The target is an NlpC/P60 family protein from Oceanospirillales, possibly a single domain of it.

Target sequence: MDWLYDYLGRPWINGEQDCWWLVREVYRNRLDIELPALGVNADSIREVRQVFRDHPVLSLWQAVDKPTHLDLVFFSSGRIHPTHVALFLDIDGGRYLHTYKHKGCVCETLPSAEQHGWKHPQYYRHVDRLTCAA

Starting minibinder sequence: MSRRSRAEEDREALRSALFYLMDRLPSRQQRALARIVKEVGSLGDPAEEFAEIRRRIQAQPEVFPDLSESFFDRAYRYFIARLDEARRRRAA

Every structure and binding outcome here comes from computation, not from experiment.

Q: With the starting minibinder as the template, what does A34H/K38M do?

A: Computed binding goes down sharply, and the variant cannot be placed reliably on the target. In the template, both helix 2 residues rest against target Tyr5, and Lys38 forms a salt bridge with target Asp6. Methionine cannot supply that charge, though either substitution could be responsible.

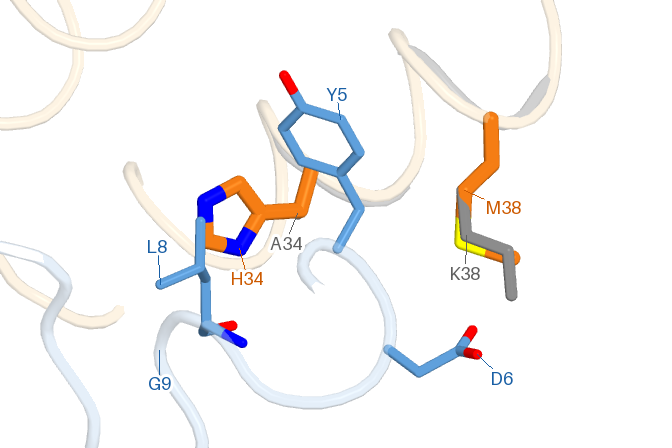
A34H/K38M laid onto the template's pose near target Tyr5 and Asp6, with old side chains gray, new ones orange and target residues blue. Throughout, dashed lines are the polar contacts of just the one model drawn; the discussion ignores those that don't recur across predictions.

Q: What happens with S16K/R31S?

A: Computed binding goes down. In helix 1, Ser16's hydrogen bond to target Asp92 gives way to a glancing lysine contact. Serine at 31 removes a positive charge near target Arg10, but also most of the arginine's packing against the target's Gly9–Arg10 loop.

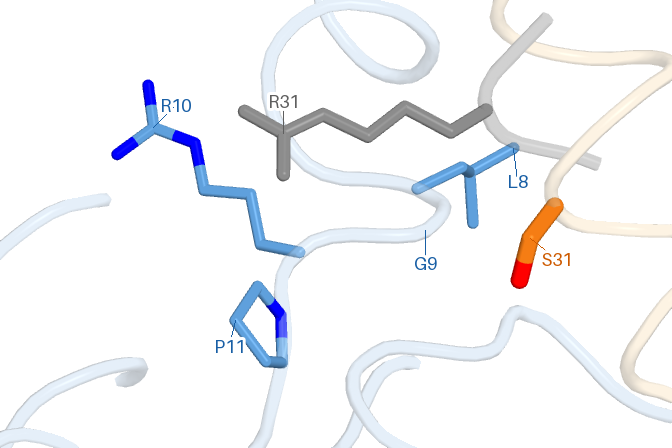
R31S beside target Gly9 and Arg10.

Q: How does the hydrophobic pair F19I/R31F fare?

A: Computed binding goes down steeply. Phe19, in helix 1, spans target Leu4, Ile91, Arg95 and Cys107, whereas isoleucine reaches only Leu4 and Arg95. Phe31 keeps the arginine's packing partners, so poorer filling at 19 is the likelier cause.

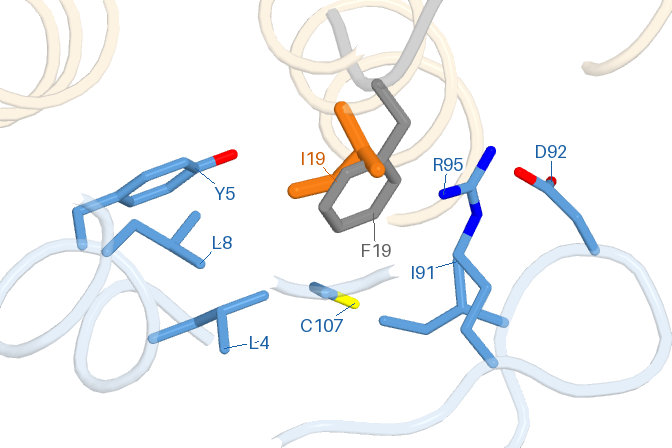
F19I among target Leu4, Ile91, Arg95 and Cys107.

Q: What about R31E/K38A?

A: Computed binding goes down a long way. Glu31 could in principle attract target Arg10, but it touches only Gly9. Ala38 gives up the salt bridge to target Asp6 and most contact with Tyr5. Binder Ser27 and Ala34 lose their contacts too, suggesting that helix 2 loosens.

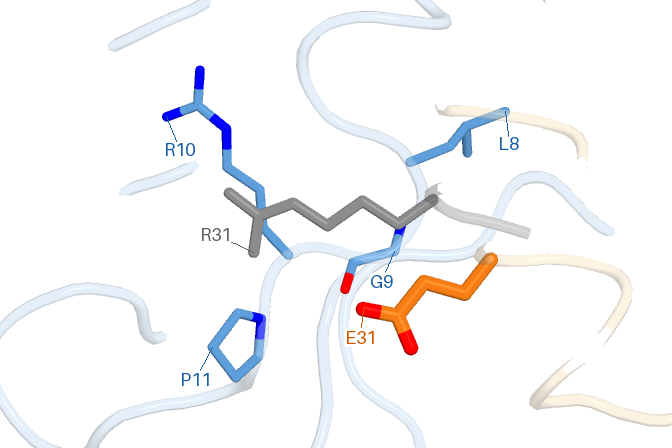
R31E near target Gly9 and Arg10.

Q: Does helix 1 tolerate R15K/D23S?

A: No, computed binding goes down heavily, with no dependable pose. The template's Arg15 lies against target Met1 and Ile91, and its Asp23 pairs with target Arg95. Lysine preserves the charge at 15, while serine cannot form the salt bridge at 23, making that the more obvious suspect.

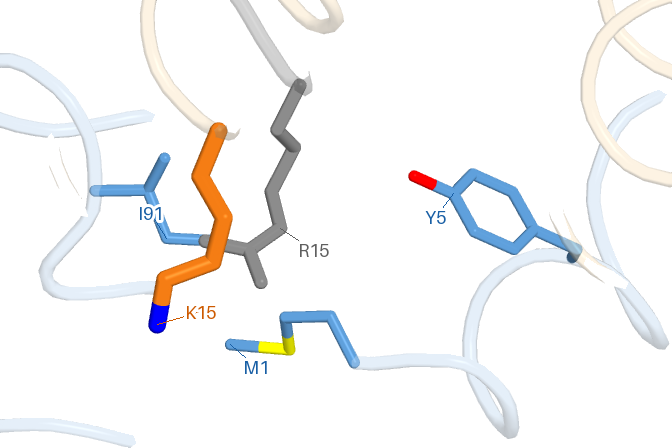
R15K near target Met1 and Ile91.

Q: Where does S16R/S27T lead?

A: Computed binding goes down. Both serines make hydrogen bonds, Ser16 to target Asp92 and Ser27 to the backbone of target Lys103. Arg16 finds no lasting partner, and Thr27 only grazes the target. A new salt bridge from binder Arg15 to target Asp2 apparently does not compensate.

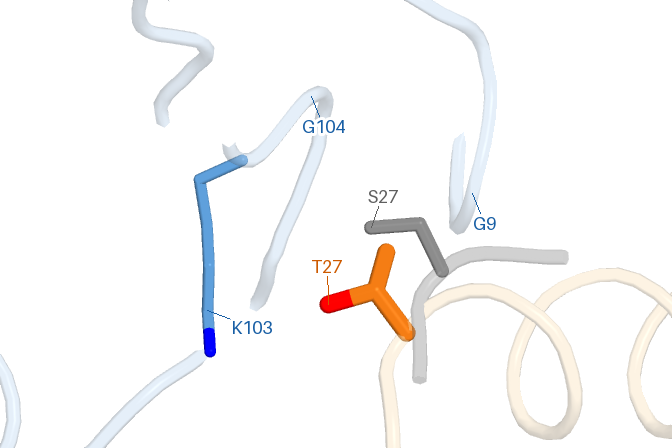
S27T beside target Gly9 and Lys103.

Q: What follows from L18I/D23G?

A: Computed binding goes down markedly, and the complex becomes uncertain. Binder Leu18 only brushes target Tyr5, but Asp23 supplies the salt bridge to target Arg95. Glycine removes that charge and may also destabilize helix 1.

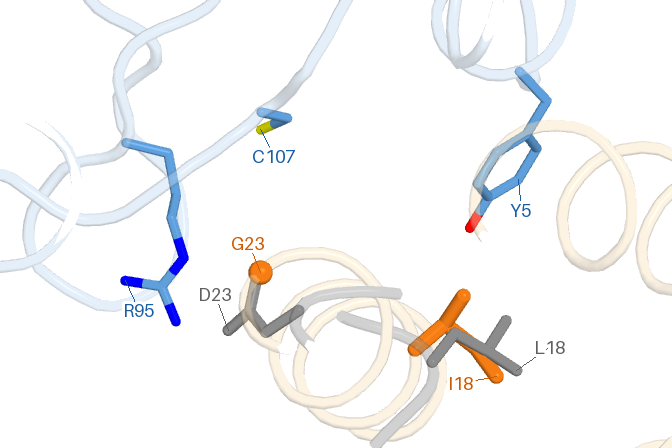
L18I/D23G with target Tyr5, Arg95 and Cys107.

Q: What is the effect of F19L/Q30V?

A: Computed binding goes up, and this variant becomes the template. Leu19 retains target Ile91, Arg95 and Cys107, letting go of Leu4. In helix 2, Gln30 only skimmed target Cys105 and Val106, while valine settles against target Leu8. That new hydrophobic contact plausibly helps, even as binder Ser27 loses its hydrogen bond, but neither substitution is tested alone.

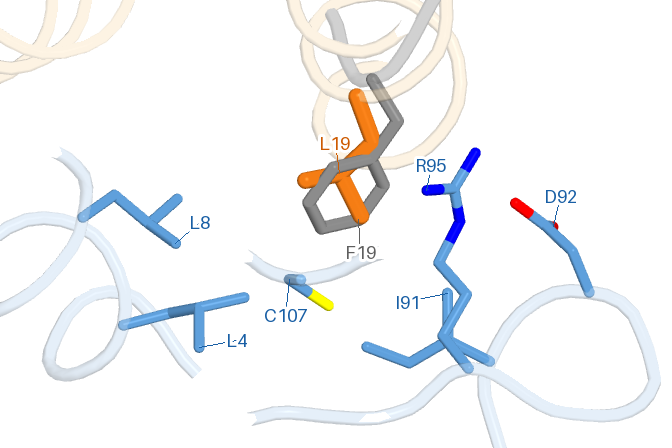
F19L with target Leu4, Ile91, Arg95 and Cys107.

Q: How do the aromatics of R15W/R82Y perform?

A: Computed binding goes down sharply. Trp15 keeps target Met1 and Ile91 and adds Tyr5, so more contact is no guarantee of a better result. In helix 4, Tyr82 turns the arginine's salt bridge with target Asp92 into a hydrogen bond. These contacts do not readily explain so large a drop.

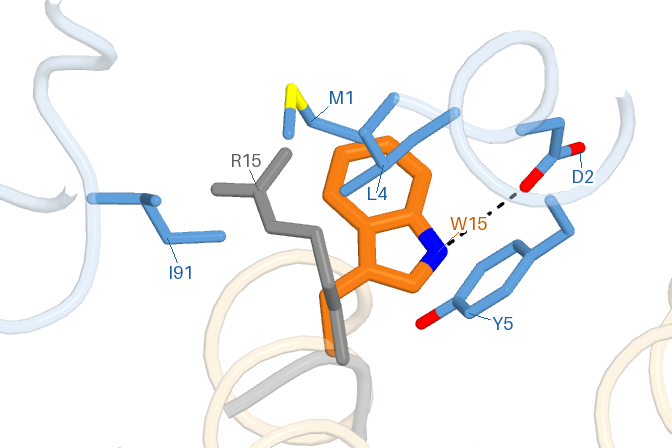
R15W near target Met1, Tyr5 and Ile91.

Q: What comes of E8F/R31T?

A: Computed binding goes down. Binder position 8 stays clear of the target with either residue. Thr31 still touches target Gly9, adds a hydrogen bond to its backbone and removes the like charge near target Arg10. The contacts look favorable and leave the decline unexplained.

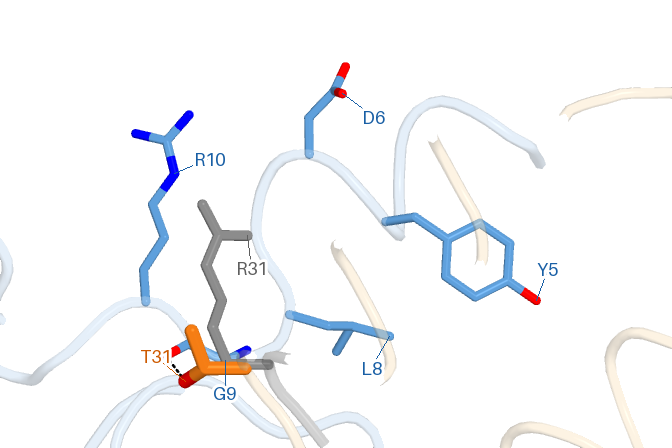
R31T beside target Gly9 and Arg10.

Q: What does L19K/A34V do?

A: Computed binding goes down steeply, leaving no trustworthy pose. Binder Ala34 has only light contact with target Tyr5 and Leu8 in this template. Lys19 would bring a positive charge into a largely hydrophobic site beside target Arg95, probably a poor match.

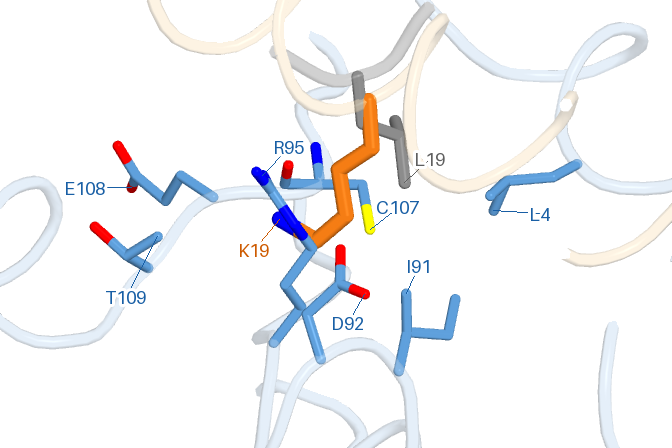
L19K laid onto the template's pose near target Ile91, Arg95 and Cys107.

Q: And R15L/L19E?

A: Computed binding again goes down by a wide margin, with no settled placement. Leu15 could in principle suit the arginine's neighbors, target Met1 and Ile91. Glu19 is opposite in charge to target Arg95, but burying a carboxylate beside Ile91 and Cys107 may cost more than any pairing returns.

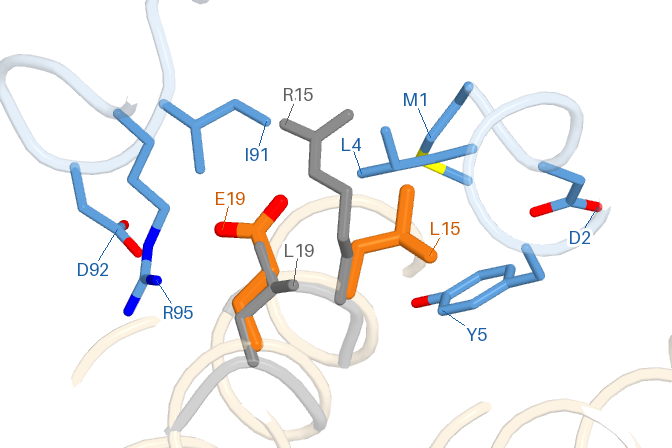
R15L/L19E laid onto the template's pose near target Met1, Ile91 and Arg95.

Q: How does R15E/L19S turn out?

A: Computed binding goes down greatly, and the binder's position is unresolved. Glu15 reverses the charge beside target Met1 and Ile91. Serine is probably too small and polar to replace the packing of Leu19 against target Ile91, Arg95 and Cys107.

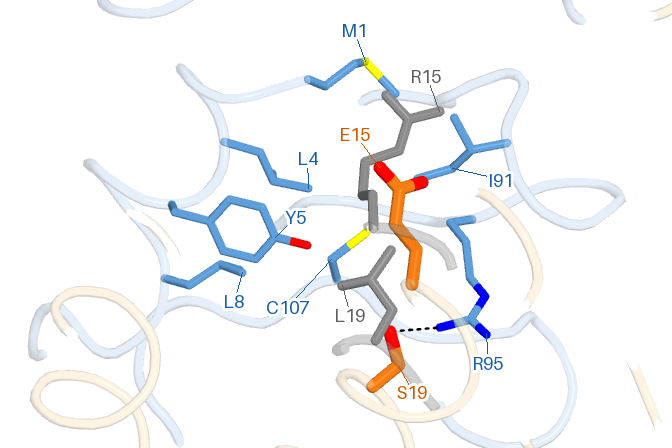
R15E/L19S with target Met1, Ile91, Arg95 and Cys107.

Q: What changes with A34F/R82M?

A: Computed binding stays about level, so the template is kept. Phe34 makes fuller contact with target Tyr5 and Leu8 than alanine does, showing that there is room for a ring. Met82 loses the salt bridge to target Asp92. A gain and a loss may cancel, or both may be minor.

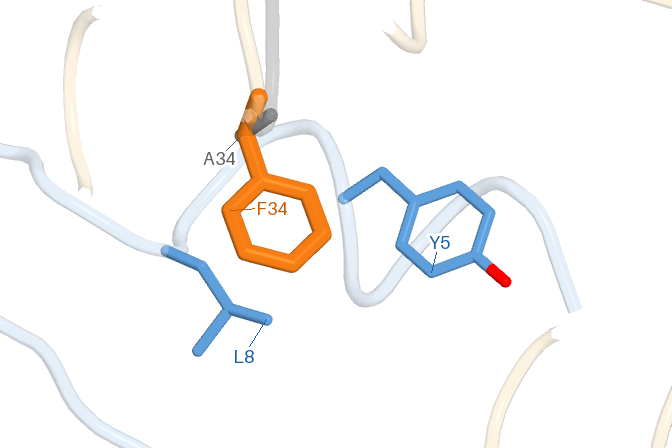
A34F against target Tyr5 and Leu8.

Q: What results from R15V/S16A?

A: Computed binding goes up, and both substitutions join the template. Val15 keeps target Ile91 and releases Met1. Ala16 rests against target Asp92 in place of the serine's hydrogen bond. Binder Tyr78 now reaches Asp92 too, while binder Leu19 leaves Ile91. Compact side chains may let this loop nestle better, though the credit belongs to the pair.

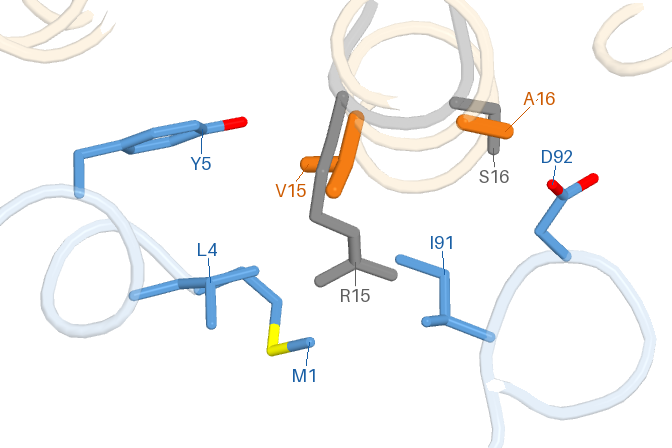
R15V/S16A beside target Met1, Ile91 and Asp92.

Q: How does the design respond to M22I/A34N?

A: Computed binding goes down. Binder Met22 spans target Tyr5 and Leu8, but isoleucine keeps only Tyr5. Asn34 stays against Tyr5 and adds hydrogen bonds to the backbone of both target residues, while binder Lys38 slips off Tyr5. The lost packing may outweigh the new polar contacts.

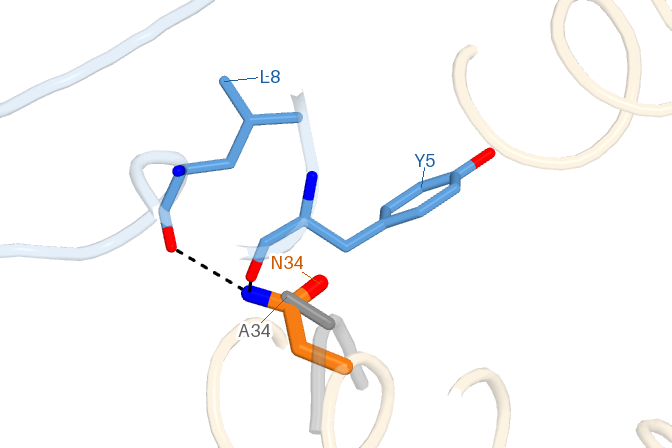
A34N beside target Tyr5 and Leu8.

Q: What happens with A16Y/V30N?

A: Computed binding goes down sharply, and the pose shifts. Tyr16 meets target Ile91 instead of Asp92, and Asn30 loses the valine's hold on target Leu8 and Gly9. Binder Met22 and Ala34 also leave target Tyr5. Bulk at 16, polarity at 30 or both may unseat the helices.

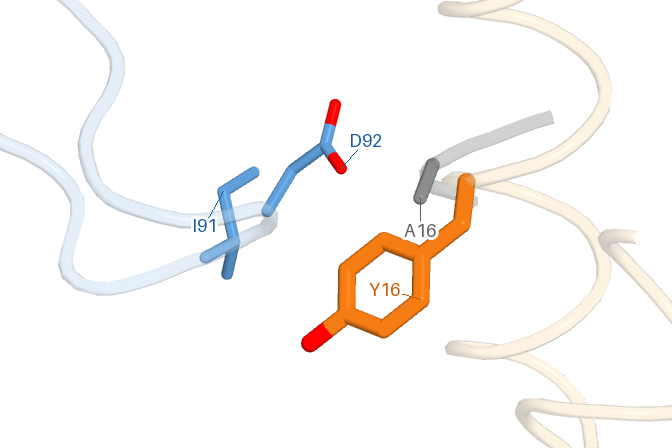
A16Y near target Ile91 and Asp92.

Q: What does E12D/Y76E bring?

A: Computed binding is essentially unchanged, and the template stands. Asp12 touches target Ile91 as glutamate does, and binder position 76 remains off the interface. Binder Leu19 regains Ile91, while binder Arg82 loses its salt bridge to target Asp92, hinting that this bridge is not essential.

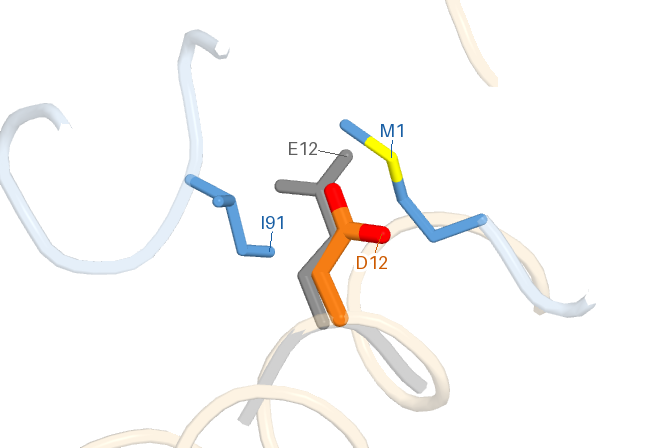
E12D near target Met1 and Ile91.

The best design overall carries R15V/S16A/F19L/Q30V, with computed binding far above that of the start and a confidently predicted interface.

Final sequence: MSRRSRAEEDREALVAALLYLMDRLPSRQVRALARIVKEVGSLGDPAEEFAEIRRRIQAQPEVFPDLSESFFDRAYRYFIARLDEARRRRAA

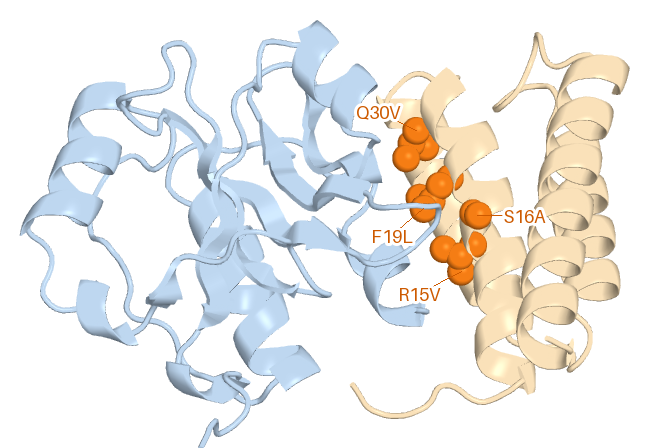
The final complex, with the target pale blue, the binder pale orange and side chains that differ from the start as orange spheres.

The predictions favor a binder that covers two neighboring surfaces with mostly modest hydrophobic side chains. At the target's Ile91–Asp92 loop, they favor binder Val15 and Ala16, with Leu19 against target Arg95 and Cys107. Over target Tyr5, Leu8 and Gly9, they favor binder Met22, Val30 and Val37, with alanine or possibly phenylalanine at 34.

Polar contacts complete the modelled interface. Binder Asp23 pairs with target Arg95 and binder Lys38 with target Asp6, and every variant replacing either does far worse. Binder Arg11 pairs with target Asp2, binder Ser27 bonds to the backbone of target Lys103, and binder Tyr78 and Arg82 engage target Asp92, although Arg82 appears more dispensable.

The predictions disfavor charged or small polar residues at binder position 19, and isoleucine there too, along with long or bulky residues at 16 and asparagine at 30. No replacement of binder Arg31 improves computed binding, despite its nearness to target Arg10. Since all substitutions come in pairs, these preferences for single positions remain inferences.